Interviewer: Which surface does the binder cover on our target, a DUF2642 domain-containing protein from Dyadobacter?

Here is the target sequence: MSKRLVRISSTQLSAQLQSLVKQEITAVLNNGKTYFGTLASFNENSLVIEDTRSHPHTLVISELYEVVYDANSALNINS

And here is the starting minibinder, 68 residues long: EDEDDDDDDDDDDYILTFNKPNQYFYAGLIFKYAKRELGGASDKKVYKYIRKLSDKQKEAIIKAIEEE

Folding the sequences together gives this model.
């Protein structure tokens, strides 16, 4: 199984959101919906993800199943 | 003037639904792969393309991404 993707549970998310600001993330909701975009901002209860059309979406952290990011994209530029 | 389906995409075009946990982990990478496959098409077209992929096709894309 690939170790390229890093999974962050909703309970550990608040500690890591600061490092994820302005990075591309995938937010996975408990109902199975998945938002891909850039983390714009957050607080203790919610986060704002900007979709690929630059529209902000406020997601309630308690409704998130997990957040996933690509460690390779966050660390360097790969061709 | 170009109009991009303004009435339809504020809620639905930016969400992907997967039946398997290992697929939704790759949602961002699948999006980037599909955008490259479509020659840099609009994001709406890319989401529409991804929504029409079968599970078999999604797994093939995931495999290609993992082998990079």
């Amino acid at each position: 199984m690939s170790k390229r993707l890093v999974r962050i549970s909703s309970t550990q998310l608040s500690a890591q959101l600061q490092s994820l600001v302005k990075q591309e993330i995938t937010a996975v909701l408990n109902n199975g919906k998945t938002y891909f975009g850039t983390l714009a901002s957050f607080n203790e209860n919610s986060l704002v993800i900007e979709d690929t059309r630059s529209h902000p979406h406020t997601l309630v952290i308690s409704e998130l199943y997990e957040v996933v990011y690509d460690a390779n994209s966050a660390l360097n530029i790969n061709s | 003037e170009d109009e991009d389906d303004d009435d339809d995409d504020d809620d639905d075009d930016y969400i992907l639904t997967f039946n398997k946990p290992n697929q939704y982990f790759y949602a961002g990478l699948i999006f980037k792969y599909a955008k490259r496959e479509l020659g840099g098409a609009s994001d709406k077209k890319v989401y529409k393309y991804i929504r029409k992929l079968s599970d078999k096709q999604k797994e093939a894309i995931i495999k290609a991404i993992e082998e990079e």

Designer: It covers a face made mostly of strands, including the target's L5, T26, V28, T34, F36 and V68, plus a loop carrying target T52 and R53. The binder meets it mainly with an extended loop and its first helix. All the structures and binding effects here are a model's predictions, plausible but unmeasured.

Interviewer: Would A to L at binder position 27 be a gain or a loss for binding?

Designer: A predicted loss. A27, in the first helix, only grazes target T26 and T34, and with leucine the binder cannot be placed reliably. A larger, purely hydrophobic side chain may suit those threonines poorly. The starting design remains our template, the best design so far, on which each variant is built.

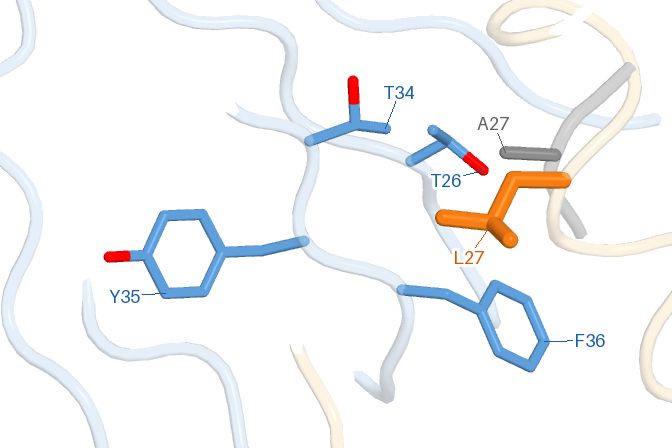
A to L at position 27, with the old side chain gray, the new one orange, and target T26, T34, Y35 and F36 blue. Each close-up shows one of several predicted models, with close polar atoms joined by dashes; the discussion ignores those that don't recur across predictions.

Interviewer: Does I to E at position 65 hurt or help?

Designer: It hurts, in the prediction. I65, in the third helix, has no lasting contact with the target, yet glutamate leaves the binder's placement uncertain. The contacts don't explain why.

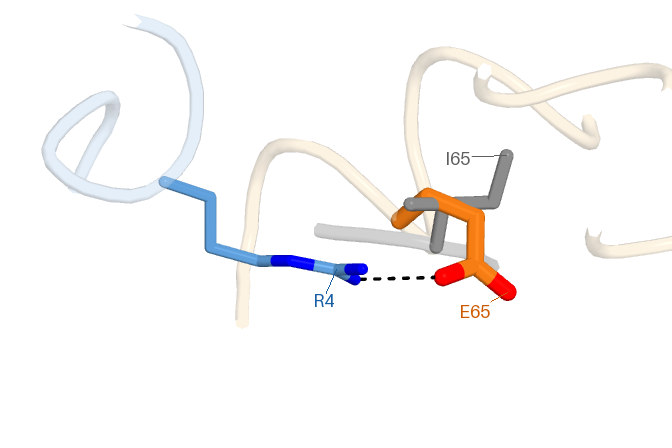
I to E at position 65, near target R4.

Interviewer: I'm worried T to S at position 17 might wreck binding. Should I be?

Designer: No, predicted binding stays about the same. Either loop residue just brushes target G32, so threonine's extra methyl group seems to add little. The template keeps T17.

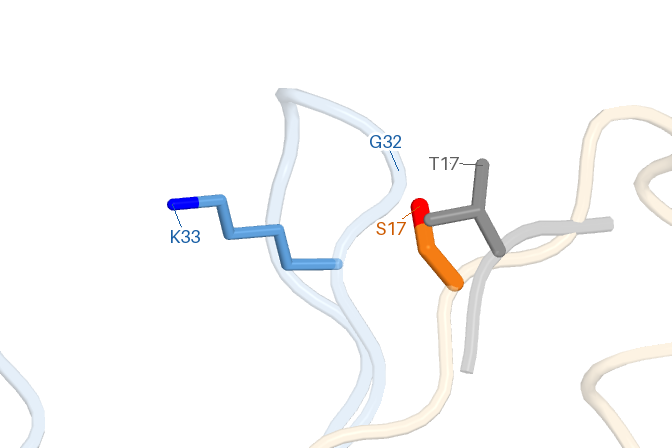
T to S at position 17, beside target G32 and K33.

Interviewer: Should I expect a boost from L to M at position 29 with D to N at position 43?

Designer: No, expect a decline. L29, in the first helix, rests against target L5, while D43, in the second, touches and hydrogen-bonds to target T52. The variant has no dependable docking arrangement, and either substitution could be responsible.

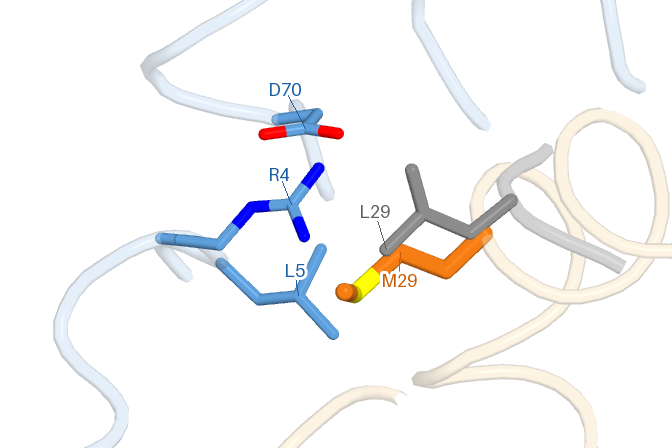
L to M at position 29, with target R4, L5 and D70.

Interviewer: Is Y to N at position 14 a gain or a loss?

Designer: Neither, as modelled, so Y14 stays. This loop tyrosine lies against target D51 and R53 and hydrogen-bonds to the arginine. Asparagine keeps only the aspartate contact. Elsewhere, binder Y26 gains target S2 and binder Y24 loses target Y65. The arginine contact appears dispensable here.

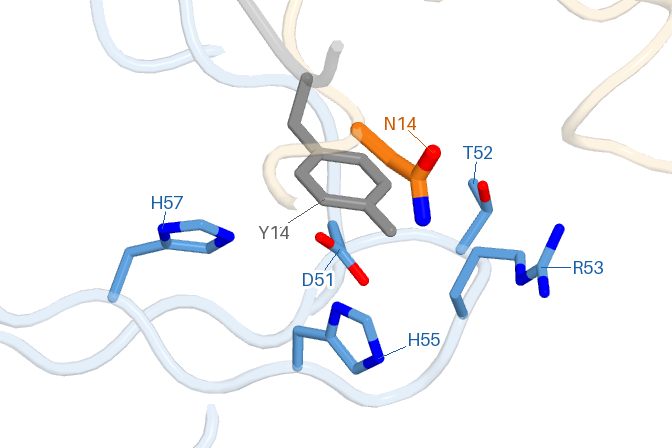
Y to N at position 14, with target D51, R53 and H55.

Interviewer: Tell me whether F to A at position 25 with A to H at position 27 hurts or helps.

Designer: It is predicted to help, and this variant becomes the template. In the first helix, shrinking F25 gives up target L5 and R7 but keeps target V68. H27 lies against target T34, Y35 and F36, hydrogen-bonding to both the side chain and backbone of that threonine. Binder Y14 loses its hydrogen bond to target R53, and binder Y24 leaves target Y65. Histidine offers polar atoms that leucine lacks, which could explain the gain, but the two substitutions aren't separated.

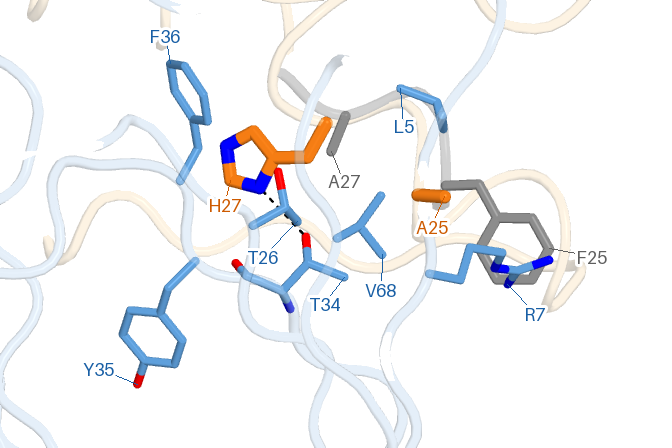
F to A at position 25 and A to H at position 27, with target L5, R7, T34, Y35, F36 and V68.

Interviewer: Should I worry about Y to R at position 24?

Designer: No, it is expected to enhance binding, and R24 is carried forward. Both residues reach from the first helix to target V28, G32 and T34, and the backbone of binder G28 now hydrogen-bonds to target T26. Arginine's long, flexible stem may preserve the packing while letting the helix settle differently.

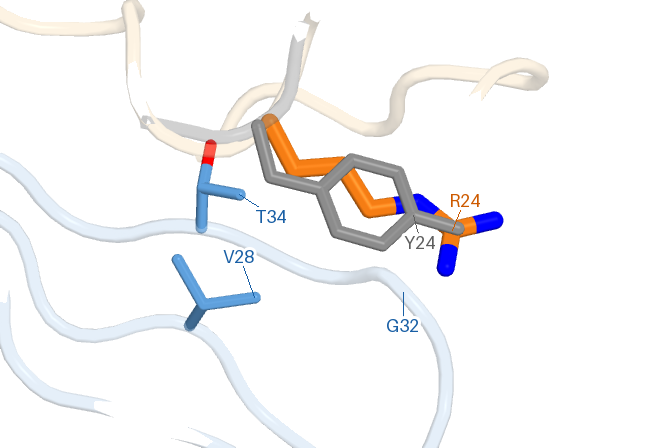
Y to R at position 24, with target V28, G32 and T34.

Interviewer: Should F to E at position 18 with L to M at position 29 boost binding?

Designer: No, expect a steep decline. In the template, loop residue F18 leans on target T34, and binder L29 on target L5 and D70. The variant yields no trustworthy complex. Putting a charge in place of a packed ring may be costly, though methionine could also contribute.

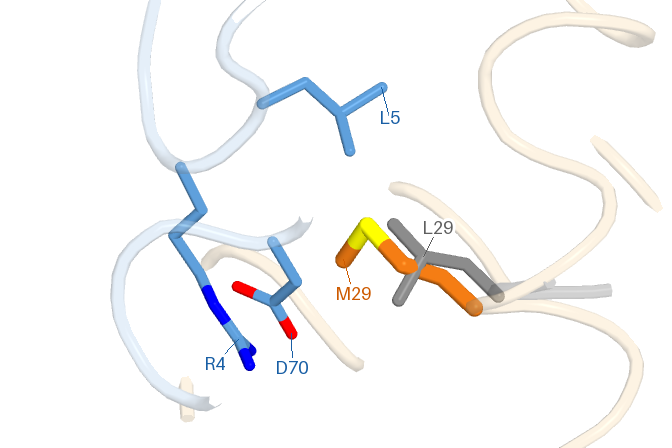
L to M at position 29, beside target R4, L5 and D70.

Interviewer: Would D to P at position 11 be a gain or a loss?

Designer: A large predicted gain, and P11 joins the template. The loop aspartate has no stable partner, whereas proline sits against target H55. Binder D9 also gains a salt bridge to target R53, plus packing and a hydrogen bond with target H55, although binder G28 loses its hydrogen bond. Proline restricts the backbone, so it may hold this acidic stretch in a useful shape.

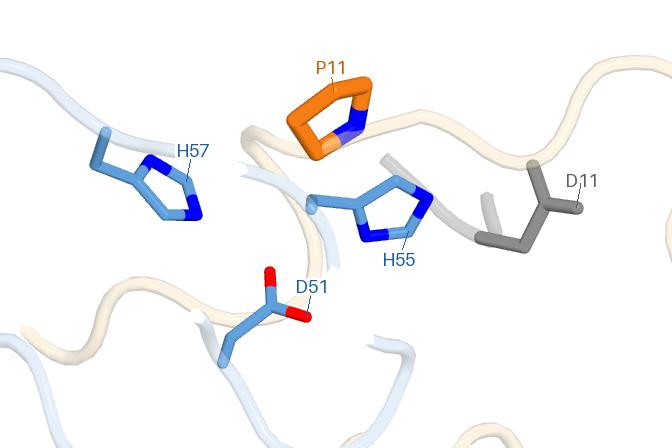
D to P at position 11, with the old binder laid onto the new pose near target D51, H55 and H57.

Interviewer: Does D to P at position 43 hurt or help?

Designer: Neither, by the prediction, so the template is unchanged. Proline loses the hydrogen bond to target T52 but still nestles against target T52 and R53, suggesting that bond isn't essential.

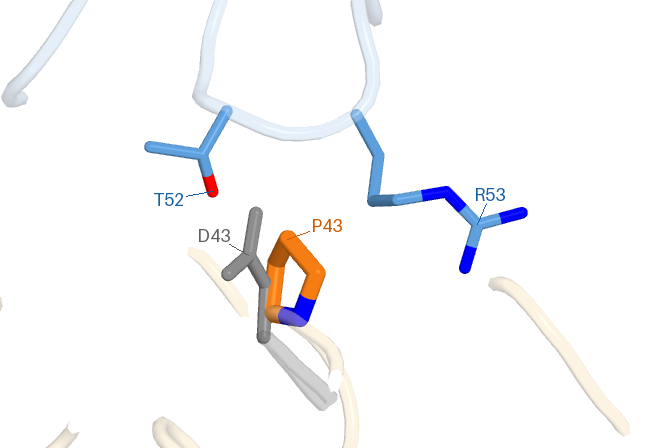
D to P at position 43, with target T52 and R53.

Interviewer: I'm uneasy about P to L at position 11. Should I be?

Designer: Yes, binding is predicted to worsen. Leucine keeps target H55 and adds target H57, but binder D9 stops packing against target H55. Proline's constraint on the loop may matter more than extra reach.

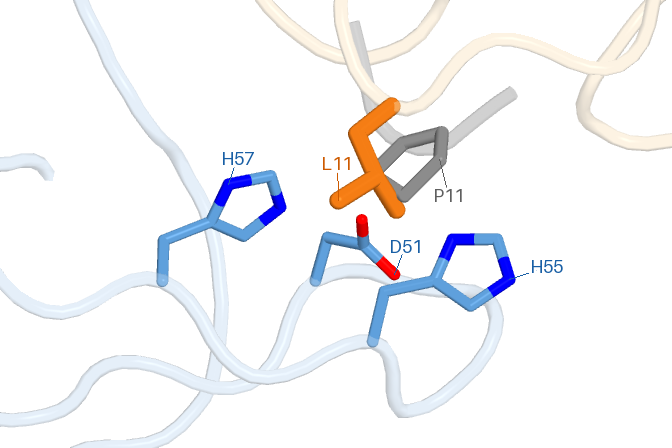
P to L at position 11, with target D51, H55 and H57.

Interviewer: Can I expect a boost from combining L to M at position 16, F to Y at position 31, D to P at position 43 and K to S at position 56?

Designer: Yes, a boost is predicted, and all four enter the template. Their own contacts change little. In the loop, M16 keeps the backbone hydrogen bonds to target T34. In the first helix, Y31 still meets target F36 and T52. P43 again packs without its hydrogen bond, and position 56, in the third helix, still has no regular partner.

Elsewhere, binder T17 gains target K33, and the backbones of binder G28 and I65 hydrogen-bond to target T26 and R4, respectively. Binder F18 loses its backbone bond to target G32 and its packing with target T34. The interface may be settling differently, but no single substitution can take the credit.

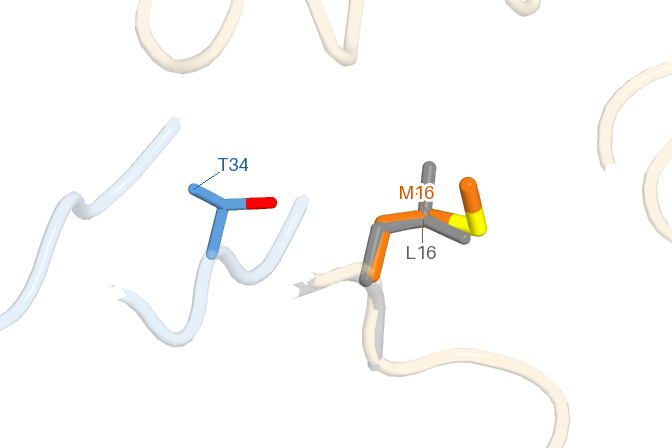
L to M at position 16, beside target T34.

Interviewer: Is I to Y at position 15 a gain or a loss?

Designer: A large loss, as computed. From the loop, I15 touches target K33, Y35 and H57, while tyrosine keeps only the first two. A compact, branched side chain probably fits among them better than a long, flat ring.

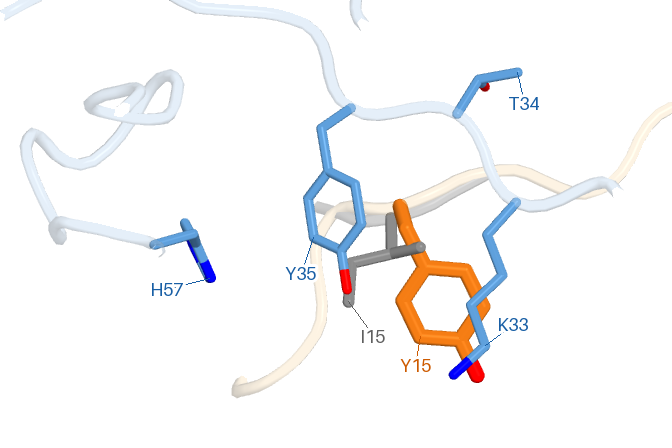
I to Y at position 15, with target K33, Y35 and H57.

Interviewer: Say whether F to D at position 18 with Y to A at position 31 hurts or helps.

Designer: It is predicted to hurt badly. F18 now only skims target T34, while binder Y31 lies against target F36 and T52. Without both rings, the binder has no convincing placement. They may support the interface or the binder's own fold, and I can't apportion the damage.

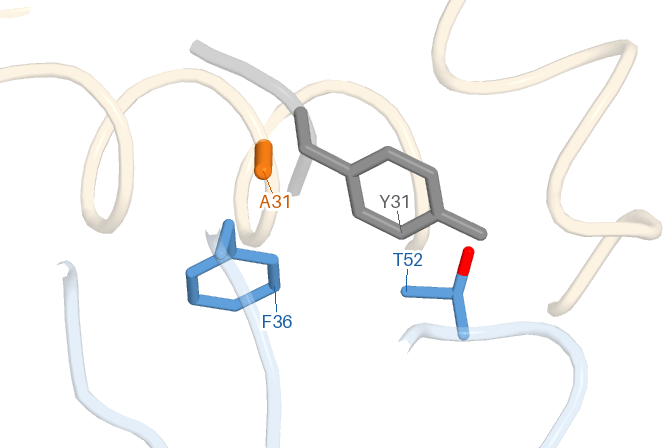
Y to A at position 31, with target F36 and T52.

Interviewer: Should I fear for binding with R to T at position 24?

Designer: Yes, it is predicted to worsen sharply. Arginine spans target V28, G32 and T34, while threonine reaches only the last. Tyrosine also spans all three, so length seems important here.

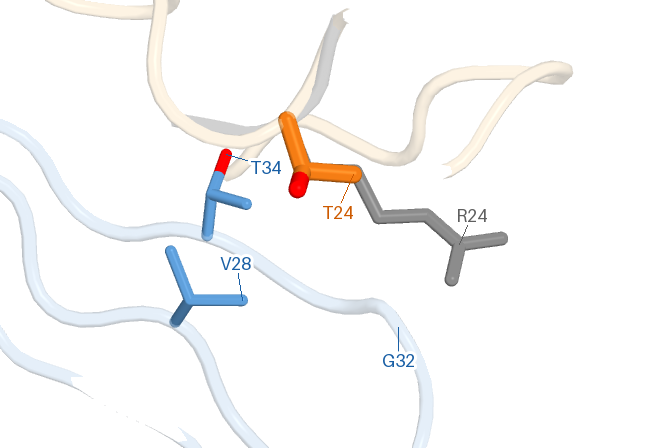
R to T at position 24, with target V28, G32 and T34.

Interviewer: Should I expect a boost from P to D at position 11 with H to I at position 27?

Designer: No, expect a large decline. D11 lets go of target H55. I27 touches only target T34 and cannot make histidine's side-chain hydrogen bonds. Binder Y14, I15 and M16 also lose contacts, although binder D13 gains a salt bridge to target R53. Both substitutions plausibly contribute.

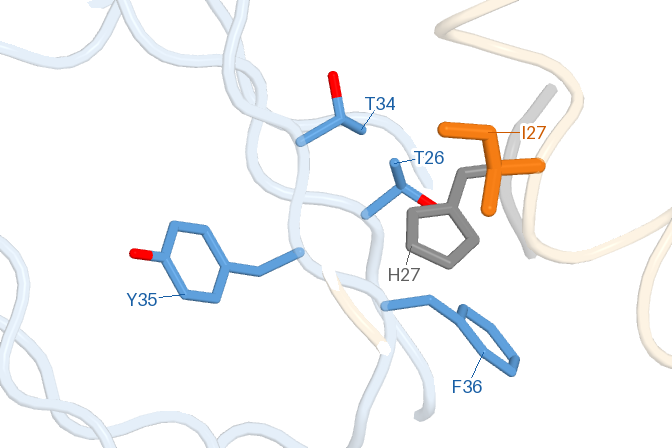
H to I at position 27, with target T26, T34, Y35 and F36.

Interviewer: Would G to D at position 28 be a gain or a loss?

Designer: A large predicted loss. Glycine's backbone hydrogen-bonds to target T26, and with aspartate the model cannot settle on a complex. The first helix probably passes too close to the target here to admit a charged side chain.

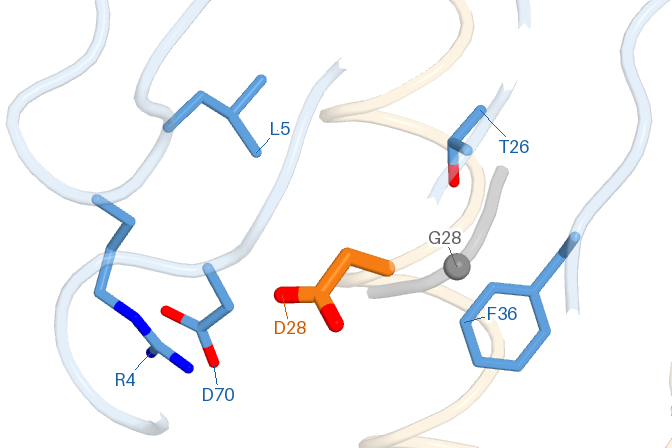
G to D at position 28, with the variant laid onto the earlier design's pose near target L5, T26, F36 and D70.

Interviewer: Take P to D at position 11, A to M at position 25, H to L at position 27 and P to N at position 43. Does that hurt or help?

Designer: It hurts greatly, in the model. D11 loses target H55, and binder Y14 trades target D51, R53 and H55 for target Y35. L27 keeps histidine's packing partners but none of its hydrogen bonds. M25 adds target L5 and R7, and binder N43 swaps packing for a hydrogen bond at target T52. Those additions apparently cannot offset the losses, though no substitution is isolated.

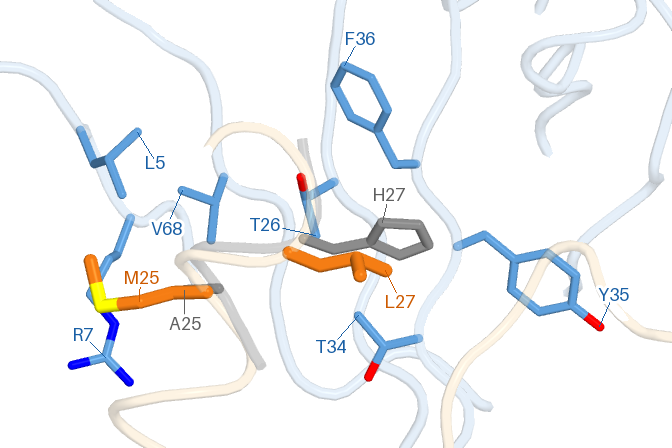
A to M at position 25 and H to L at position 27, with target L5, R7, T34, Y35, F36 and V68.

Interviewer: I'm worried about P to D at position 11 with A to I at position 25. Should I be?

Designer: Yes, predicted binding is far worse. I25 reaches target L5 and R7 as well as target V68, but binder D11 again loses target H55. Binder Y14 shifts from target R53 and H55 to target Y35 and H57, and binder I15 loses target H57. Given proline's large effect alone, its removal is a likely cause, though isoleucine may share the blame.

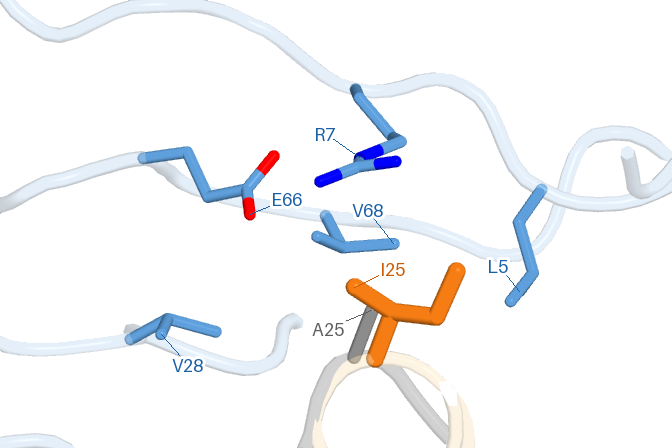
A to I at position 25, with target L5, R7 and V68.

Interviewer: Which design comes out best overall?

Designer: The template carrying P11, M16, R24, A25, H27, Y31, P43 and S56. It is predicted to bind far better than the starting design, and its interface is modelled with confidence.

Its sequence is: EDEDDDDDDDPDDYIMTFNKPNQRAYHGLIYKYAKRELGGASPKKVYKYIRKLSDSQKEAIIKAIEEE

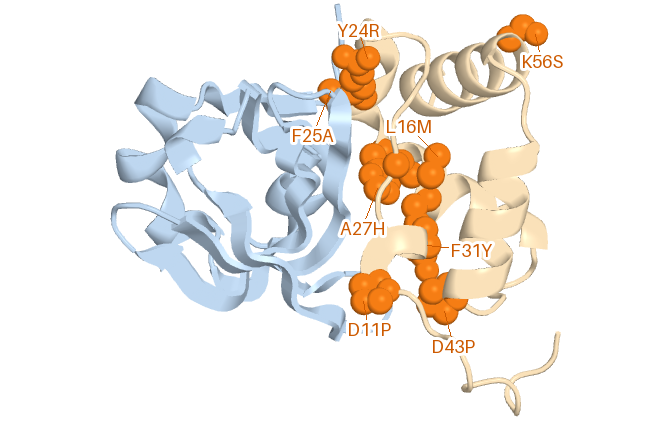
The whole final complex, with the target pale blue, the binder pale orange and side chains that differ from the start as orange spheres.

Interviewer: So what does this target want from a binder?

Designer: In the binder's loop, the predictions favor proline at 11 against target H55, with binder D9 pairing with target R53. They favor compact isoleucine at 15, and a backbone at 16 that hydrogen-bonds to target T34.

In the first helix, they favor long arginine at 24 across target V28, G32 and T34, and glycine at 28 beside target T26. Small alanine at 25 and hydrogen-bonding histidine at 27 are favored as a pair. Leucine at 29 and rings at 18 and 31 look worth keeping, though that evidence comes from combined substitutions. Positions 14, 17 and 43 each tolerate an alternative.

The predictions argue against aspartate or leucine at 11, tyrosine at 15, threonine at 24, bulky aliphatic residues at 27, and acidic residues at 28 or 65.